# Substitutions in a nanobody against a bacterial NIPSNAP family protein

## The starting interface

The target was a bacterial NIPSNAP family protein, and the binder a 124-residue nanobody.

Target sequence: MIYEQRTYRVGAGKAPEFLKLYEAEGLEIITKYATLIGCWTTESGPLNSVVFLWAYDDFGHRSAQRAKLAADDAWQAFVPKLLPYLVHQESVFLTPAAFSPHA

Starting design: QVKLEESGGGSVQTGGSLRLTCAASGRLSSNYGMGWFRQAPGKEREFVSGIAWSGTPFGYADSVKGRFTISRDNAKNTVDLQMNSLKPEDTAIYYCAAWSPSLEIGPGERLAYWGQGTQVTVSS

In silico complex, binder last:
């Protein structure tokens, strides 16, 4: 298993709207292609950030699933609705430690 | 360096038409979606219409459905927005955008690219 932490910095005060939109229109689509481990908002440090943690079998699986997501018609219609919220994004790949509950 | 340049904005009376053109220059990945956003005074930037690399439109804001038509010419790297039956509510700065449909960035790429905007004013 490999994990990807995706952090979106959104406009000040916009995290609740971003999450409502994502849940209403995006979440069911993307979860056809990836396993959601969790989603959080930051309460300290860099505020106005939304953090997702995704799981894939390996890098090859991730690559294939992201290509399918990018080609999904409903996802293509959804993504532009997110763009006005996004200030910055970051992606970090993680390999689990042996004692991790998600290994 | 990717640059997006809008043209075709201006002033028109209610019921009139305008055609906006966005020209892309530089290295834009062939899988990027392109489209139009607008921002009225005191309001947030909102999605108007988008078109896939394939040339298939994939969305129109409810407020513009039936009046606006998006099209794309990949040979010229342009995206056009034909705006018919314009209303005062359509008054805004219109921005061209290009974005990664997977929300993924390659080396030297951005999640989204934005033009400088073109003013559209619809008078009653």
């Amino acid at each position: 298993m490999i994990y990807e932490q995706r952090t979106y910095r959104v406009g000040a005060g916009k995290a609740p709207e971003f999450l409502k939109l994502y849940e209403a229109e995006g979440l069911e689509i993307i979860t056809k292609y990836a396993t959601l481990i969790g989603c959080w908002t930051t309460e300290s440090g860099p505020l106005n950030s939304v953090v997702f943690l995704w799981a894939y079998d390996d890098f090859g699986h991730r690559s294939a699933q992201r290509a399918k997501l990018a080609a999904d018609d409903a996802w293509q219609a959804f993504v532009p609705k997110l763009l006005p919220y996004l200030v910055h994004q970051e992606s970090v790949f993680l390999t689990p430690a042996a004692f991790s509950p998600h290994a | 360096q990717v640059k997006l340049e809008e043209s075709g904005g201006g002033s028109v009376q209610t019921g009139g038409s305008l055609r906006l053109t966005c020209a892309a220059s530089g290295r834009l990945s062939s899988n990027y979606g392109m489209g139009w956003f607008r921002q009225a005074p005191g309001k947030e930037r909102e999605f108007v219409s988008g078109i896939a690399w394939s040339g298939t439109p994939f969305g129109y804001a409810d407020s513009v459905k039936g009046r606006f038509t998006i099209s794309r010419d990949n040979a010229k790297n342009t995206v056009d927005l034909q705006m018919n039956s314009l209303k005062p509510e359509d008054t805004a700065i219109y921005y061209c955008a290009a974005w990664s449909p997977s929300l993924e960035i390659g080396p030297g790429e951005r999640l989204a690219y934005w033009g400088q905007g073109t003013q559209v004013t619809v008078s009653s």

All structures and outcomes described here came from computational models of the interface, not from measurement. Residues are numbered sequentially along each chain, without an antibody numbering scheme.

The binder's framework residues F37, F47 and W114, together with W99 in CDR3, covered a helical patch formed by the target's P80, L83 and P84. F58 in CDR2 lay against target Q76, A77 and P80, and framework E44 formed a salt bridge with target K14. Binder residues 101 to 103 in CDR3 made backbone hydrogen bonds to the target's W75, R66, R6 and Q89, while binder E104 paired with target R62.

## CDR3 and CDR2 along the helical face

With W99F+S100G in round 1, the binder was expected to bind far less tightly. W99 had rested on target P80 and L83, and S100 had grazed V79, but the variant could not be placed reliably on the target. A smaller ring and a more flexible backbone may both have unsettled CDR3.

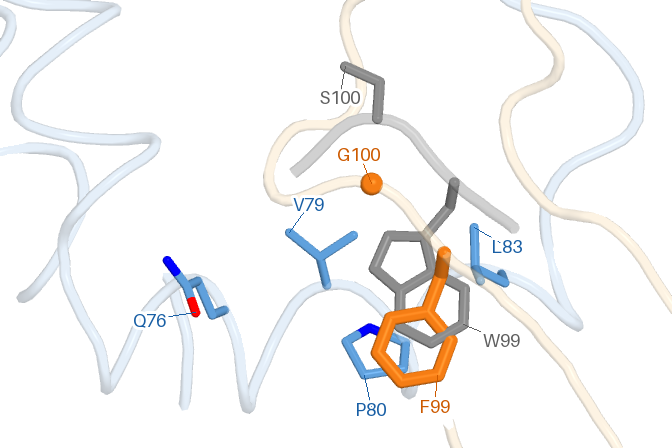
W99F+S100G near target V79, P80 and L83, with old side chains in gray, new ones in orange and target residues in blue. Throughout, dashed lines are the polar contacts of just the one model drawn; some don't hold up in repeat predictions, and the text doesn't count them.

In round 2, the predicted effect of L111F on target engagement was negligible. The phenylalanine kept the leucine's contacts with target L86 and Q89 and also reached L83, but the broader contact brought no evident benefit. The starting design remained the running best.

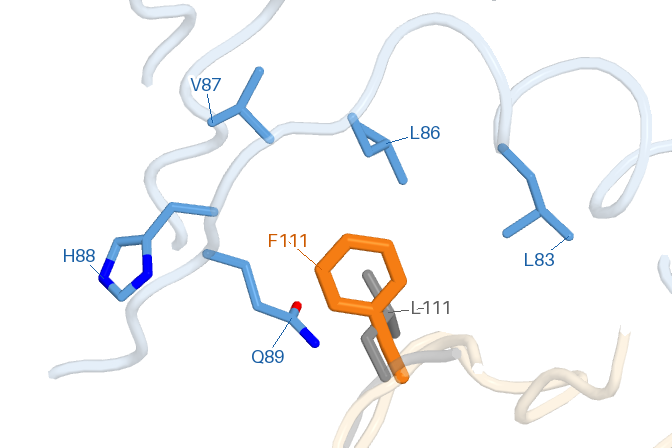
L111F beside target L83, L86 and Q89.

Introduced in round 3, T56K+F58Y produced a predicted gain in binding and was carried forward. T56 had made no lasting contact, whereas K56 formed a salt bridge with target D73. Y58 stayed on target Q76 but gave up A77 and P80. The new charge pair was the likelier source of the gain, although it was not tested alone.

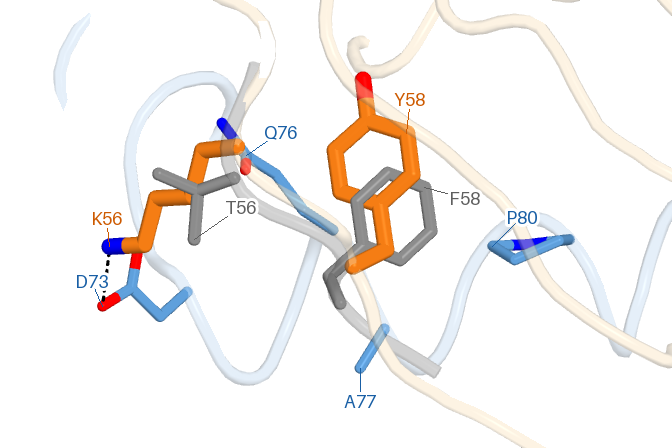
T56K+F58Y with target D73, Q76, A77 and P80.

## The CDR3 loop and its surroundings

Round 4 flagged S100N+L103Y for a loss in predicted affinity, and the pair was dropped. Y103 still touched target V79 but lacked the backbone hydrogen bonds that L103 had made to R6 and Q89. N100 lost the serine's faint contact with V79. The missing hydrogen bonds suggested a less well seated loop.

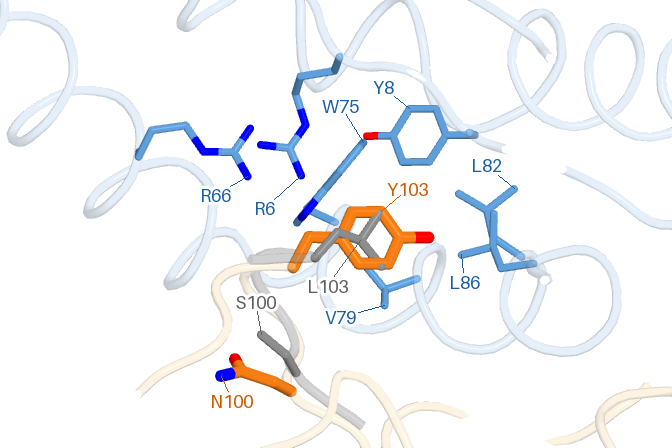
S100N+L103Y near target R6, Y8 and V79.

Versus the running best, E104D+I105V was predicted to bind better in round 5, and it was retained. E104 had by then paired with target R62 and R66, and the shorter D104 added R6, despite lying near the like charge of target E4. V105 only brushed target Q89, where I105 had held no stable contact. A better fit of the carboxylate among the arginines was a plausible explanation.

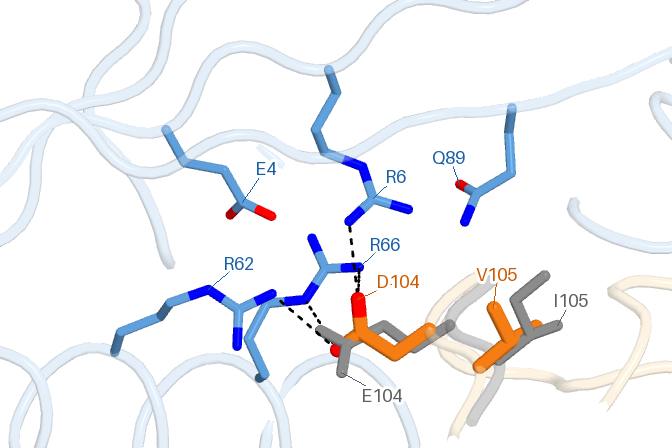
E104D+I105V with target E4, R6, R62, R66 and Q89.

After P101L+S102Q in round 6, the binder was predicted to bind more loosely. Both positions kept their backbone hydrogen bonds, to target W75 and R66 respectively. L101 added contact with target A70 and Q76, while Q102 lay against R66 and A70 and hydrogen-bonded to the R66 backbone. These added contacts did not explain the loss, and the pair was discarded.

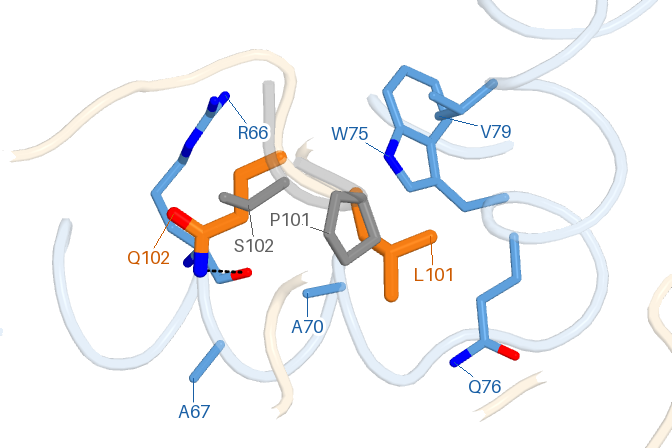
P101L+S102Q beside target R66, A70, W75 and Q76.

## CDR2 and CDR3 around target Q76 and V79

With Y58S+L103V in round 7, the binder was expected to bind less tightly. S58 still touched target Q76. V103 kept the contact with target V79 and the backbone hydrogen bond to R6, and made another to Q89. The smaller side chains may have buried less surface, but the contacts offered no clear cause, and neither was kept.

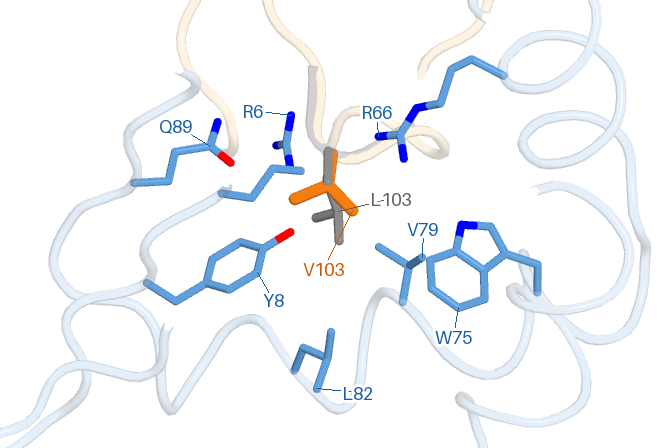
L103V near target R6, V79 and Q89.

In round 8, Y58H+P101V improved modelled target engagement and became part of the running best. H58 stayed against target Q76 and added a hydrogen bond to its backbone. V101 preserved the proline's backbone hydrogen bond to target W75 while settling against A70 and Q76. Either substitution could have contributed.

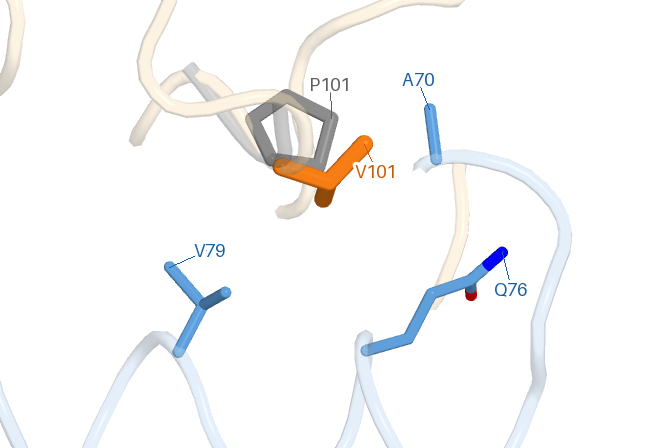
P101V beside target A70, Q76 and V79.

Introduced into the running best in round 9, H58L+W99F produced a predicted loss in binding and was set aside. L58 touched target Q76, but its side chain could not form the histidine's hydrogen bond. F99 covered target P80 and L83 as W99 had. Nearby, binder V101 lost its hold on target A70 and W75, and binder F37 left L83, so the effect appeared to spread beyond the substituted positions.

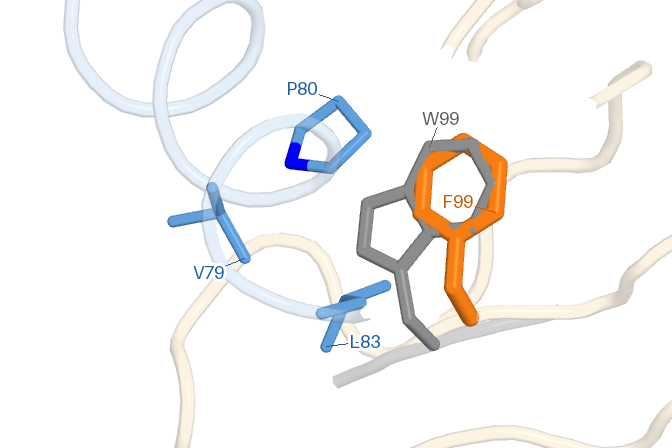
W99F against target V79, P80 and L83.

Round 10 marked N31D+L103W as probably neutral for predicted affinity, leaving the running best unchanged. In CDR1, D31 lost the asparagine's slight contact with target A70. W103 kept the backbone hydrogen bonds to target R6 and Q89 and the contact with V79, and exchanged W75 for Y8, L82 and L86. The site evidently had room for a large ring, without a net benefit in this pair.

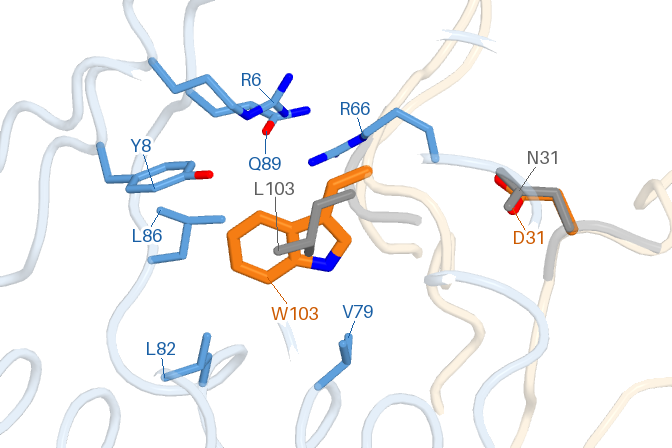
N31D+L103W, with target R6, Y8, V79, L82 and L86.

Versus the running best, K56R+H58W was predicted to bind worse in round 11 and was not adopted. R56 maintained the salt bridge with target D73. W58 spread over target Q76, A77 and P80 but lacked the histidine's hydrogen bond to Q76. Wider coverage apparently did not make up for that bond, though the arginine may also have carried a cost.

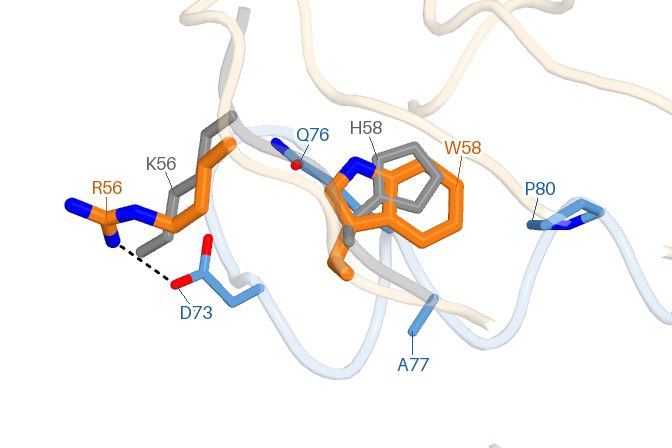
K56R+H58W with target D73, Q76, A77 and P80.

## The arginine cluster and the flanks of the site

After L103E in round 12, the binder was predicted to bind more tightly, and the substitution was carried forward. L103 had lain against target W75 and V79. E103 instead formed salt bridges with target R6 and R66 and a hydrogen bond with Y8, keeping the backbone bond to R6 but not to Q89. Binder D104 gave up both of those arginines and retained R62. Because this substitution stood alone, the gain belonged to it, probably because the two acids could now divide the basic cluster between them.

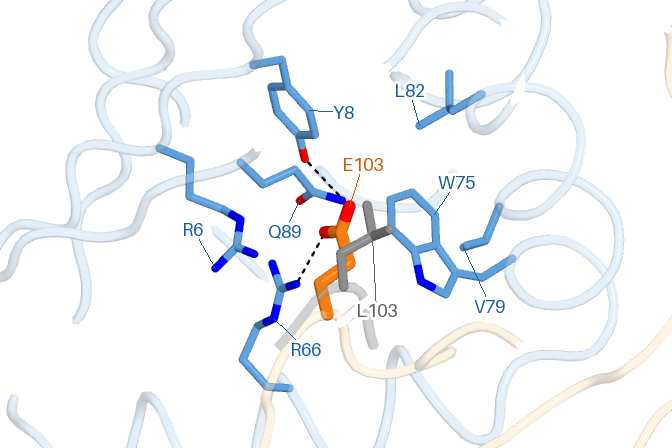
L103E among target R6, Y8, R66, W75 and V79.

With K56G+L111V in round 13, the binder was expected to bind far less tightly, and the pair was rejected. G56 lost the salt bridge with target D73, and V111 left target Q89 and barely reached L83. The binder shifted on the target, also breaking the contacts of its E44 with K14, H58 with Q76 and F37 with L83. One or both of the original side chains probably helped to fix its orientation.

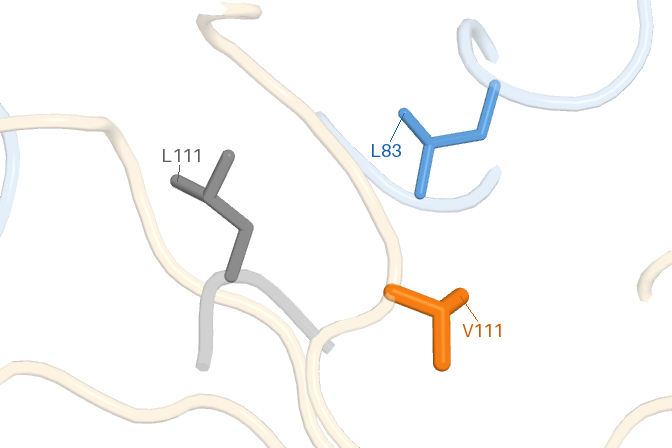
L111V near target L83, with the old binder laid onto the new pose.

In round 14, V101L+E103L reduced modelled target engagement and was not retained. L101 made the same contacts as V101. L103 returned to target V79 but lost the glutamate's salt bridges and its hydrogen bond to Y8. Binder D104 recovered target R6 and R66, yet the result agreed with round 12 in favoring two acids here.

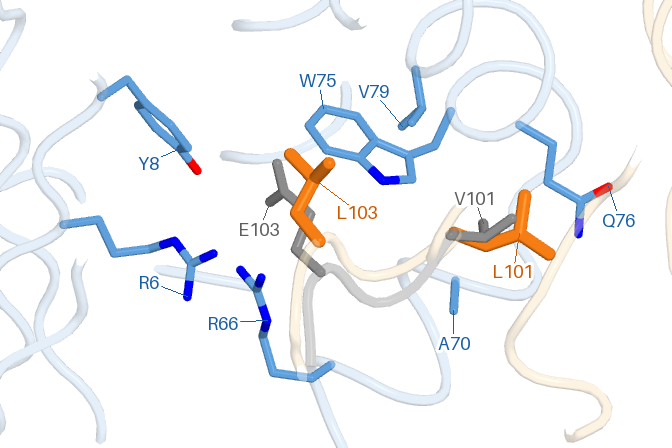
V101L+E103L with target R6, Y8, R66, A70 and Q76.

Introduced in round 15, S102R+A112G produced a predicted loss in binding and was dropped. R102 kept the backbone hydrogen bond to target R66 and added contact with A70. G112, like the alanine, scarcely reached target L83, while binder F37 lost its contact there. A positive charge near the target's arginines or a looser backbone may have been responsible.

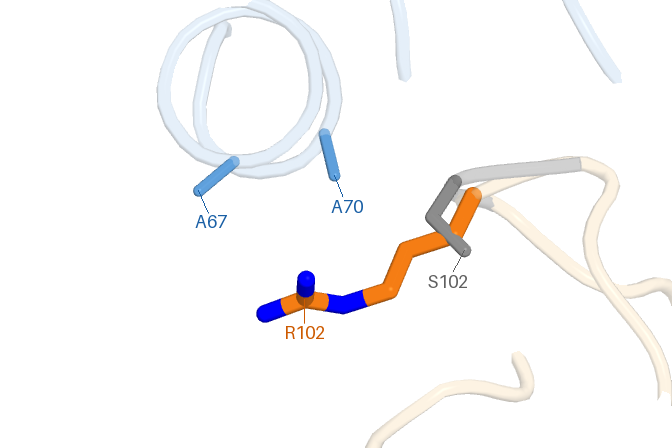
S102R beside target A67 and A70.

Round 16 flagged S100Y+A112V as a large predicted affinity loss, so the running best stood. Y100 touched target V79 no more than the serine had, while V112 pressed more fully on L83. Elsewhere, the binder's H58, W99 and V101 lost contact with target P80, V79 and A70, respectively. The added bulk may have displaced these neighbors.

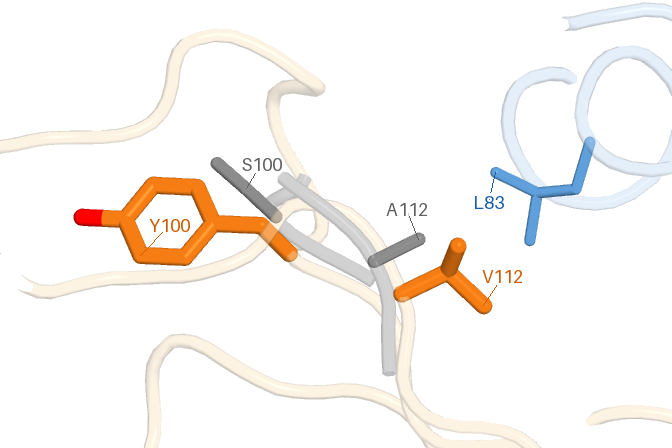
S100Y+A112V, with target L83.

## The resulting interface

The best design overall came from round 12 and carried T56K+F58H+P101V+L103E+E104D+I105V. It was predicted to bind far better than the starting design, with a confidently modelled interface.

Final design: QVKLEESGGGSVQTGGSLRLTCAASGRLSSNYGMGWFRQAPGKEREFVSGIAWSGKPHGYADSVKGRFTISRDNAKNTVDLQMNSLKPEDTAIYYCAAWSVSEDVGPGERLAYWGQGTQVTVSS

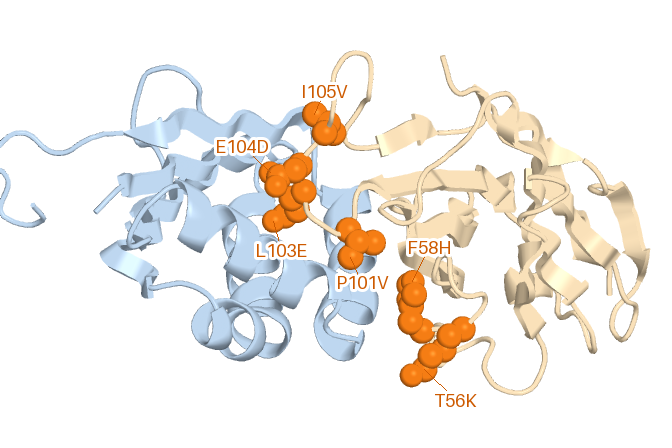
The whole final complex, with the target in pale blue, the binder in pale orange and side chains that differ from the start as orange spheres.

## What the target favored in a binder

The predictions favored acidic side chains facing the target's R6, R62 and R66. Glutamate at binder position 103 had the most direct support, with aspartate beside it at 104, and no hydrophobic alternative at 103 improved on leucine. Lysine at binder position 56 supplied the complementary charge for target D73, as E44 did for target K14.

The target's P80 and L83 patch was covered by the binder's aromatic F37, F47, W99 and W114, with L111 alongside on target Q89. Near target Q76, the predictions favored histidine at binder position 58 and a compact valine at 101. The histidine's hydrogen bond was absent from the final model, where it lay against Q76, A77 and P80, so its role remained uncertain. Binder positions 101 to 103 also anchored CDR3 through backbone hydrogen bonds to target W75, R66 and R6.

The predictions argued against shrinking the binder's W99, replacing S100 or A112, lengthening S102, placing leucine at 101, or trimming K56 and L111 together. These substitutions were tested only in pairs, so their individual costs were unresolved. Added contact alone did not reliably improve predicted binding, whereas most gains came with new salt bridges on an interface whose hydrophobic core was left intact.